Q: What surface of the target does this binder cover?

A: The target is DNA-directed RNA polymerase II subunit RPB7 from Dinophyceae. The binder, a 65-residue minibinder with two helices, lies across a patch of strands bearing aromatic and aliphatic side chains, bordered by loops and charged residues. All structures and binding effects here are computed, and only experiments could confirm them.

Q: The target sequence is: MFFYLELYNYLLVKPEHCGPGYHEHLQDQLRQKVEGTVQDKAGLVITVAECEAIDKGKLHEGTGLIMVPMRYKALVLNLFKNEVLDAEVTEVNKLGFFCEVGPARIFVSKTLVPEGWSYSEVEVSGAASFVSPDGSATIRRDSAVRVKLVATKQDNDRLQAIGTTKGEFLGPFERA

The starting binder is: MSEEEYERVHAEAFEALIERFEEVVAGRMSYEEWREFARDIIKELARAEREWLRERRRRRRRRRR

A model of the two together, with the target as the first chain:
């Protein structure tokens, strides 16, 4: 889920930015480079709390930029198998539904919706849902759902997972 | 700052992050608004960590004497 980690990266800095406000520039440039991205083995960087140059910058041959090694502390999001998360449904179709936990996307296959539920689509609007056998509960766009992660993967710069709503205390719930 | 105090600050920071994130799931807060809140919380945790590490170094030096 959420983690507070020490991470490392490099910035390529224009010489004109090495004057007053240098530290503020480094922080802004680092945030633009890493926030919202997946860092190997750490997860998706939510926000950078603080950062510092590890050493003096060095001229990067071929570009004329200054290479600055950076150390930073950040809040990250990562997903793990067997984690139970609360998510918001973003899309429903006949193959299952998608939901999100912040920047992370979770797919729940139709075979992993609660037992006995059926797919329903309103022909006029194309609105889709999964409905309980007695009709008392639904999973539709904007529903809150509790999902258990069965697999995770990293694809491009996005955290992704496969989830299930089969299980005790899993599935749609009423927001407070 | 003692280790116990730091652990309490760390726990309180994460409790606040998780609790406020429920507002995002509920649709009462945007993810970007939550992210700005999270930045403020994590800055304070970073400050507490520096204070704890500084005190820990002082105690180790005193033991060697």
């Amino acid at each position: 889920m959420f983690f507070y980690l020490e991470l490392y990266n490099y910035l390529l800095v224009k010489p004109e930015h090495c004057g007053p406000g240098y530290h503020e520039h480094l922080q802004d440039q680092l945030r633009q480079k890493v926030e919202g991205t997946v860092q190997d083995k750490a997860g998706l960087v939510i926000t950078v709390a603080e950062c510092e140059a590890i050493d003096k910058g060095k001229l990067h041959e071929g570009t004329g930029l200054i290479m600055v090694p950076m150390r930073y502390k950040a809040l990250v999001l990562n997903l793990f198998k067997n984690e139970v998360l609360d998510a918001e449904v973003t899309e429903v179709n006949k193959l299952g539904f998608f939901c999100e936990v912040g920047p992370a996307r979770i797919f729940v296959s139709k075979t992993l919706v609660p037992e006995g539920w059926s797919y329903s689509e309103v022909e006029v609007s194309g609105a889709a849902s999964f409905v309980s056998p007695d009709g008392s509960a639904t999973i539709r766009r904007d529903s809150a759902v509790r999902v258990k992660l069965v697999a995770t993967k990293q694809d491009n710069d996005r955290l992704q997972a496969i989830g299930t709503t089969k299980g005790e205390f899993l599935g749609p719930f009423e927001r407070a | 700052m003692s280790e116990e105090e730091y652990e309490r600050v760390h726990a309180e920071a994460f409790e606040a992050l998780i609790e406020r994130f429920e507002e995002v799931v509920a649709g009462r807060m945007s993810y970007e608004e939550w992210r700005e809140f999270a930045r403020d919380i994590i800055k304070e945790l970073a400050r507490a960590e520096r204070e704890w590490l500084r005190e820990r170094r002082r105690r180790r030096r005193r033991r060697r004497r």

What happens in the first trial, L17A/F21Y/R35L/R39N?

A: It brings a large predicted loss. In the parent, meaning the best design so far, binder Leu17 rests against target Leu75, and binder Phe21 against target Met1, Phe2, Val101 and Gly102. On the second helix, Arg35 and Arg39 form salt bridges with target Glu35 and hydrogen bonds to the target's Ile46 backbone and Thr47, respectively. The variant cannot be placed reliably on the target. Disturbing nonpolar packing and charge pairing together may explain this, but no single change can be blamed.

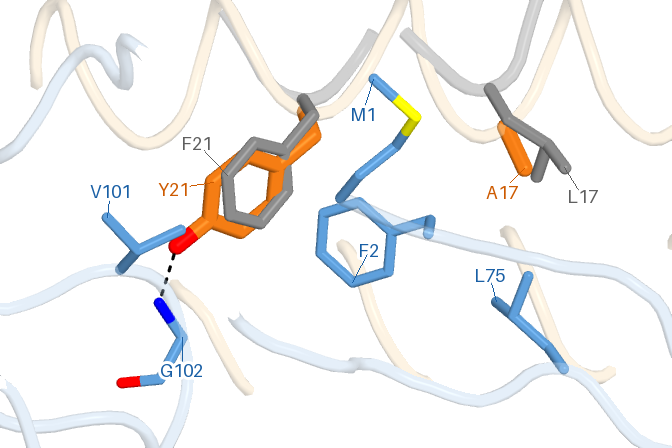
Close-up of F21Y and L17A, with old side chains in gray, new ones in orange, and target Met1, Phe2, Leu75, Val101 and Gly102 in blue. Only one of the repeated predictions is pictured each time, with dashes for its possible hydrogen bonds; a bond that most other predictions lack is treated as absent in the text.

Q: What about Y31W, early in the second helix?

A: It is predicted to be tolerated, without a gain, so the parent stays. Binder Tyr31 lies against the target loop at Gly102 and Pro103. Tryptophan keeps Pro103 and trades Gly102 for target Ile46, while binder Arg35 loses its packing on Ile46 and binder Arg39 its packing on target Thr47. Binder Lys43 also moves clear of target Arg31. The larger ring seems merely to redistribute contacts.

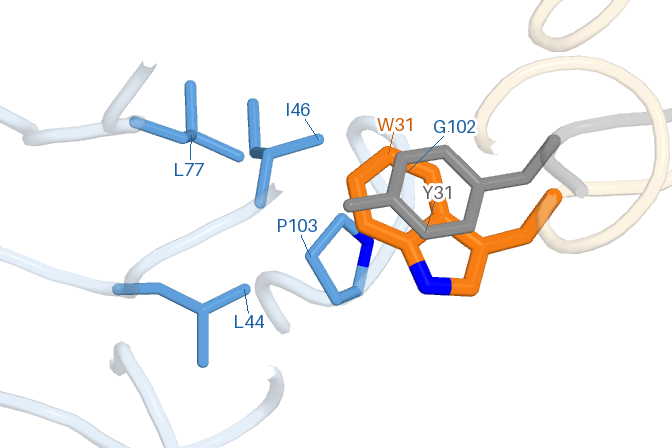
Close-up of Y31W with target Leu44, Ile46, Leu77, Gly102 and Pro103.

Q: How does A46K fare?

A: It scores far below the parent. Binder Ala46, on the second helix, sits against target Glu50. A lysine might seem a natural partner for that acid, yet the variant has no dependable binding pose. There may be too little room here for a long side chain, whatever its charge.

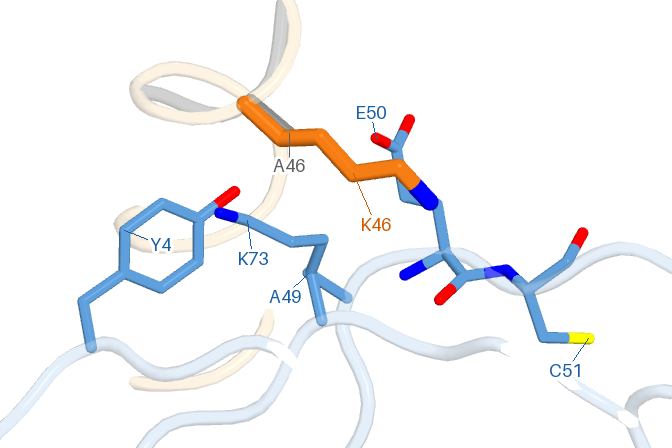
Close-up of A46K, laid onto the earlier design's pose, with target Tyr4, Ala49, Glu50, Cys51 and Lys73.

Q: And K43Q, one turn back along that helix?

A: Predicted affinity rises, and this becomes the parent. Binder Lys43 holds a positive charge near target Arg31, which is also positive. Neutral glutamine instead packs against target Ala49, and binder Glu49 gains a hydrogen bond to target Tyr4. Relief of repulsion, with a side chain that is still polar, is a likely reason.

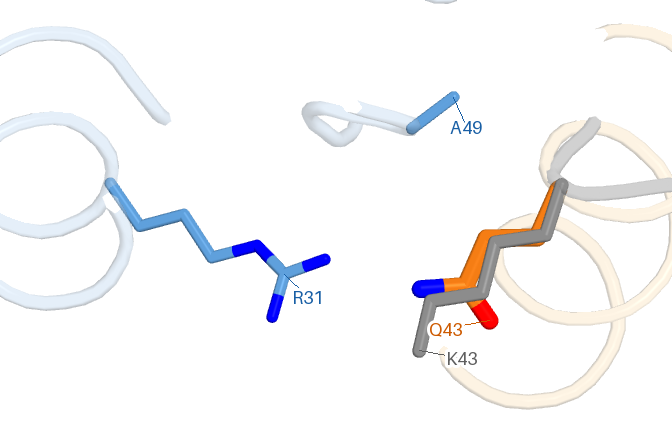
Close-up of K43Q with target Arg31 and Ala49.

Q: What does Y6F/F14M/E32R/R61L do?

A: It scores level with the parent and is not kept. Binder Phe14, on the first helix, meets target Phe2, Phe3, Tyr4 and Leu75. Methionine retains only Phe2, but binder His10 now contacts Tyr4. Binder Tyr6's faint contact with that tyrosine disappears, and positions 32 and 61 have no lasting contact before or after. Binder Arg35 also loses its salt bridge and hydrogen bond. The contacts do not explain why these losses cost so little.

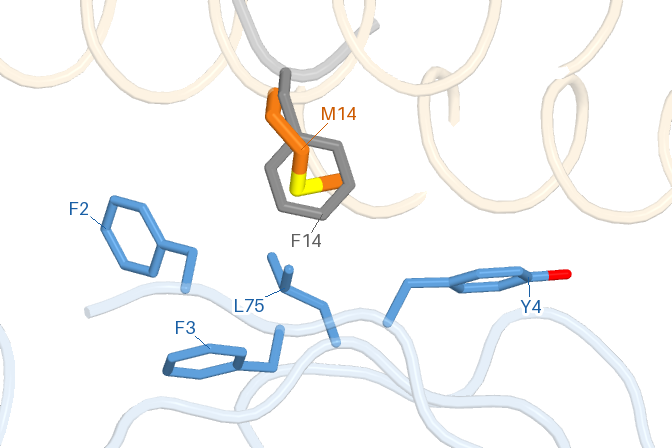
Close-up of F14M with target Phe2, Phe3, Tyr4 and Leu75.

Q: What is the outcome of V25L?

A: The change is predicted to diminish binding. Binder Val25, near the end of the first helix, touches target Asp86 and makes a backbone hydrogen bond to target Arg175. Leucine keeps Asp86 but loses the bond, and binder Phe21 loses contact with target Gly102. The longer side chain may nudge this end of the helix out of place.

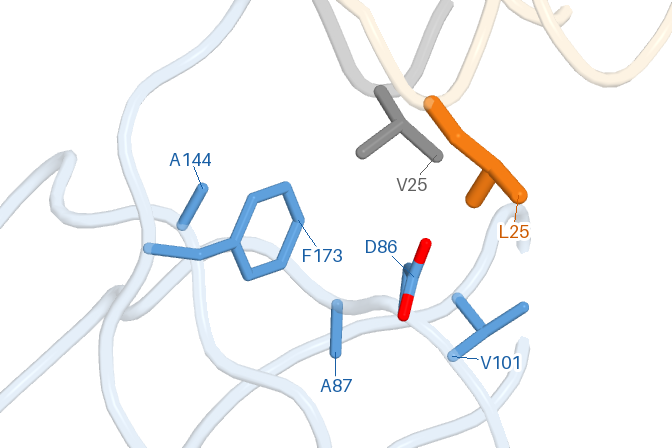
Close-up of V25L with target Asp86, Ala87, Val101, Ala144 and Phe173.

Q: How about A38Q/Q43H, both on the second helix?

A: Predicted affinity falls steeply. In the parent, binder Ala38 just grazes target Thr47 and Leu75, and binder Gln43 rests on target Ala49. No trustworthy arrangement emerges for the variant. Glutamine could crowd a polar group into the interface, or histidine could fit poorly at position 43, and this trial cannot separate the two.

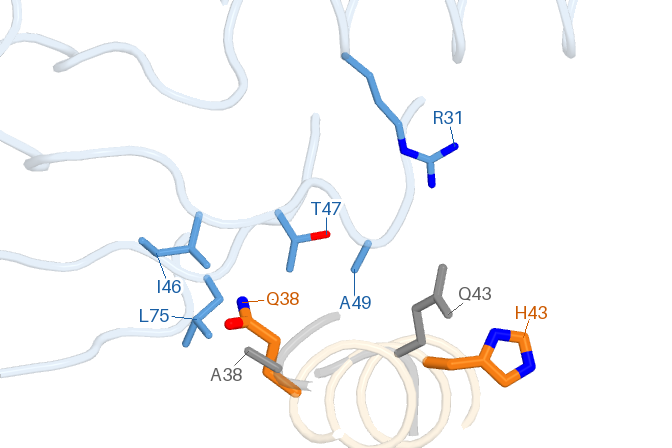
Close-up of A38Q and Q43H with target Arg31, Ile46, Thr47, Ala49 and Leu75.

Q: What does Y6F do alone?

A: Predicted affinity is essentially unchanged, and the parent stays. Binder Tyr6, early in the first helix, only brushes target Tyr4, and phenylalanine makes no persistent contact, so the hydroxyl appears dispensable. Binder Ile18 also stops packing against target Phe2, at no evident cost.

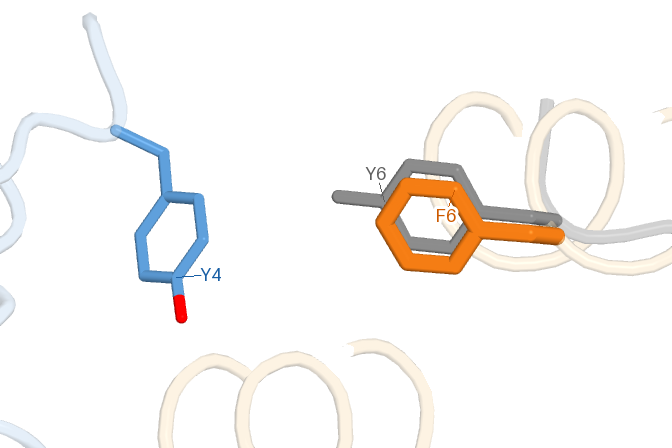
Close-up of Y6F with target Tyr4.

Q: And E51Q?

A: It scores about the same as the parent and is not carried forward. Neither glutamate nor glutamine at this second-helix position engages the target, which probably explains why removing the charge matters little.

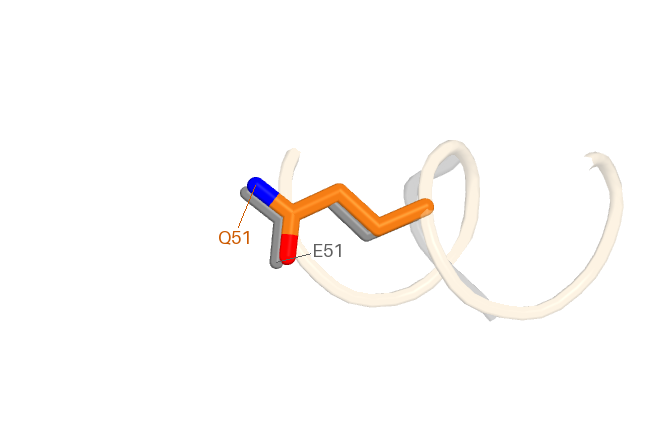
Close-up of E51Q, with no target residue near enough to be drawn.

Q: What comes of Y6F/F14M/E22Q/R47A?

A: There is a predicted gain, and all four changes enter the new parent. Binder Met14 keeps target Phe2 and Leu75 while giving up Phe3 and Tyr4, and binder His10 picks up Tyr4. Binder Gln22 lightly touches target Asp86, where glutamate has no stable contact. Binder Phe6 loses the faint Tyr4 contact, and position 47 stays out of the interface.

Removing a negative charge near Asp86 may help, as may the repacking around Met14. Since Y6F/F14M also appears in a neutral trial, the accompanying changes seem to matter, but none can take sole credit.

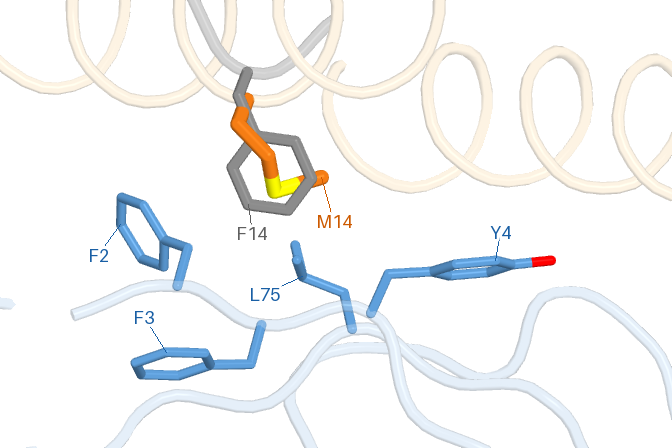
Close-up of F14M with target Phe2, Phe3, Tyr4 and Leu75.

Q: How does M14F/L45V compare with that parent?

A: The pair is predicted to be severely damaging. Binder Phe14 regains target Phe3 and Tyr4 alongside Phe2 and Leu75, while binder His10 loses Tyr4. On the second helix, Val45 still touches target Tyr4, as leucine does. The contacts hardly account for so large a drop. Earlier parents carry Phe14, which casts suspicion on valine, shorter and less suited to helices than leucine, but that change is not isolated.

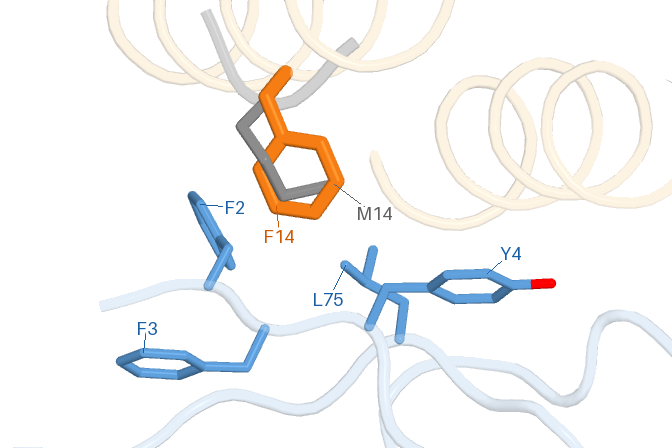
Close-up of M14F with target Phe2, Phe3, Tyr4 and Leu75.

Q: What about E36A?

A: There is neither a predicted gain nor a loss, so the parent stands. Binder position 36 neighbors the interface residue Arg35, but neither glutamate nor alanine holds a contact with the target. Consecutive residues in a helix point in different directions and can have very different roles.

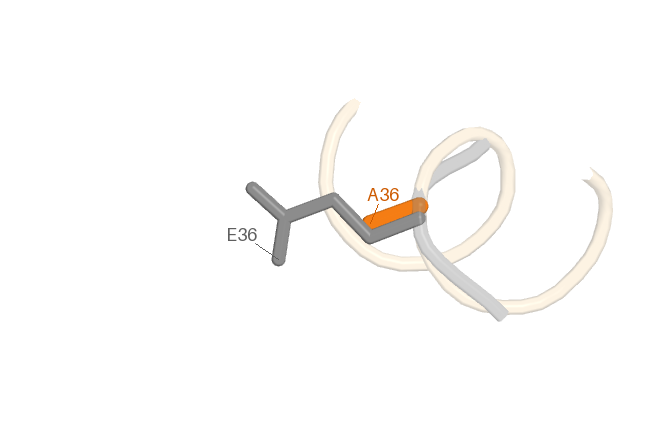
Close-up of E36A, with no target residue close enough to show.

Q: How does Y31F turn out?

A: It scores below the parent. Binder Phe31 keeps target Gly102 and Pro103 and adds Ile46, and binder Val25 gains target Ala87, so lost packing is not the explanation. Tyrosine and the tolerated tryptophan both carry a polar group that phenylalanine lacks. That may suit the edge of this loop, although no hydrogen bond to the target is seen from either.

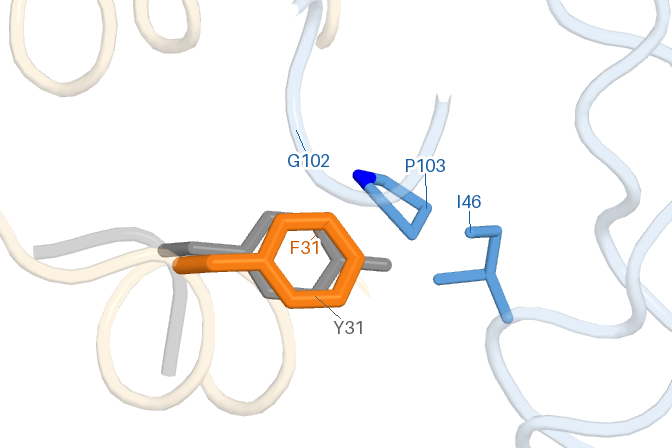
Close-up of Y31F with target Ile46, Gly102 and Pro103.

Q: And E49Y, farther along the second helix?

A: A large predicted loss follows. Binder Glu49 forms a salt bridge with target Lys73 and a hydrogen bond with target Tyr4, whereas tyrosine finds no consistent partner. Binder Arg39 also loses packing against target Arg31 and Thr47, although binder Gln43 gains a hydrogen bond to the backbone of target Ala49. The carboxylate probably secures this part of the helix in a way that a bulky neutral ring cannot.

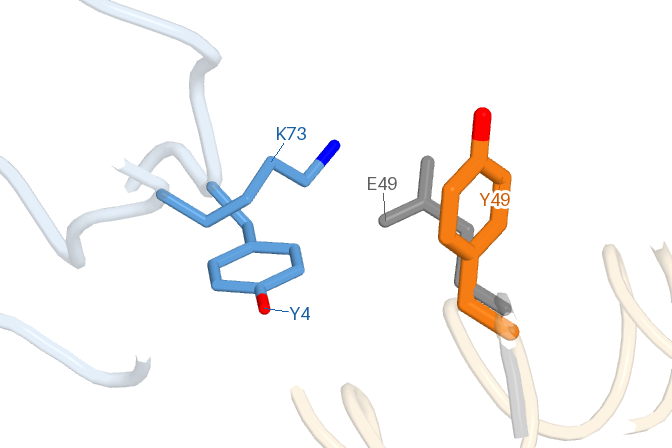
Close-up of E49Y with target Tyr4 and Lys73.

Q: What does L17I/I18S do on the first helix?

A: It is predicted to boost binding and becomes the parent. Binder Leu17 touches only target Leu75, while isoleucine reaches target Phe2 as well. Binder Ile18 packs against that same Phe2, which serine only skims, and binder Met14 gains target Phe3. Different branching at 17 and less bulk at 18 may let the helix settle better on the strand, though their separate effects are unknown.

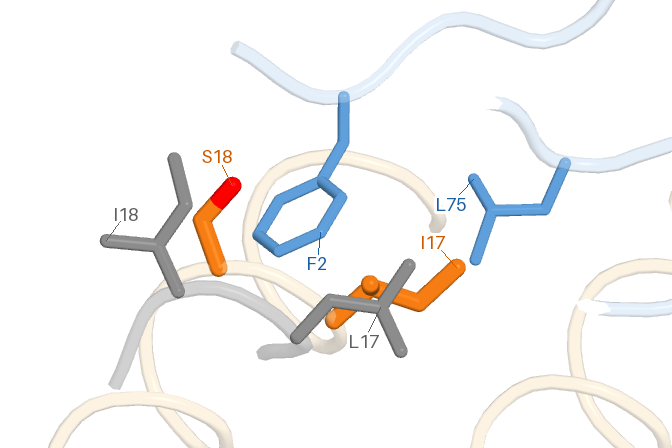
Close-up of L17I and I18S with target Phe2 and Leu75.

Q: What happens with E15A/R54D?

A: Predicted affinity holds steady, and the changes are not adopted. Binder positions 15 and 54, one on each helix, make no sustained contact with the target in either form. That is probably why the pair is tolerated despite including a charge reversal.

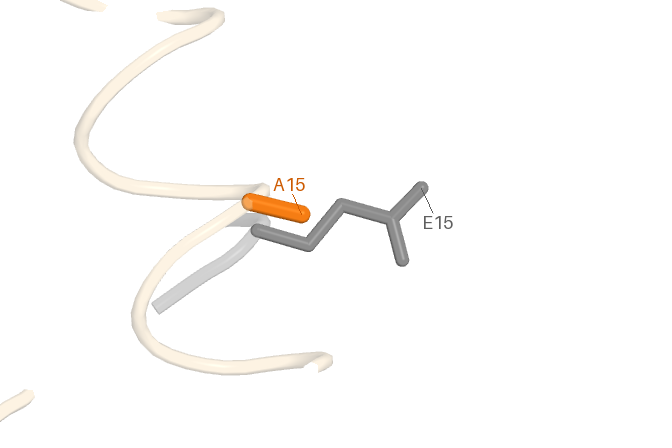
Close-up of E15A, with no target residue within drawing range.

Q: Which design is best overall?

A: It carries Y6F/F14M/L17I/I18S/E22Q/K43Q/R47A, scores far above the start and has a confidently predicted interface. Its sequence is: MSEEEFERVHAEAMEAISERFQEVVAGRMSYEEWREFARDIIQELAAAEREWLRERRRRRRRRRR

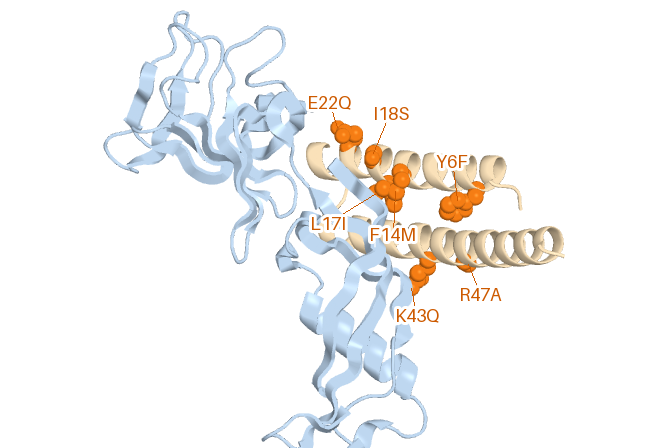
The whole final complex, with the target in pale blue, the binder in pale orange and side chains that differ from the start as orange spheres.

Q: So what does this target want from a binder?

A: The predictions favor a nonpolar center over target Phe2 and Leu75, supplied by binder Met14, Ile17, Phe21, Trp34 and Ile42, with binder His10 and Leu45 against target Tyr4. Near the binder's turn, they favor valine at 25, whose backbone bonds to target Arg175, and an aromatic side chain with a polar group at 31, against target Pro103.

Around that center, the favored designs keep complementary charges: binder Arg35 and Arg39 with target Glu35, binder Glu49 with target Lys73, and binder Arg50 with target Glu50. At binder position 43, near target Arg31, neutral glutamine is preferred to lysine.

The predictions argue against leucine at binder position 25, phenylalanine at 31, lysine in place of the small Ala46 and tyrosine in place of Glu49. Less certainly, because those changes come in groups, they warn against enlarging Ala38, shortening Leu45 or stripping away Arg35 and Arg39. Binder positions 6, 15, 36, 51 and 54 tolerate the substitutions tried. Within the interface, the fit and chemistry of a side chain appear to matter more than simply touching more of the target.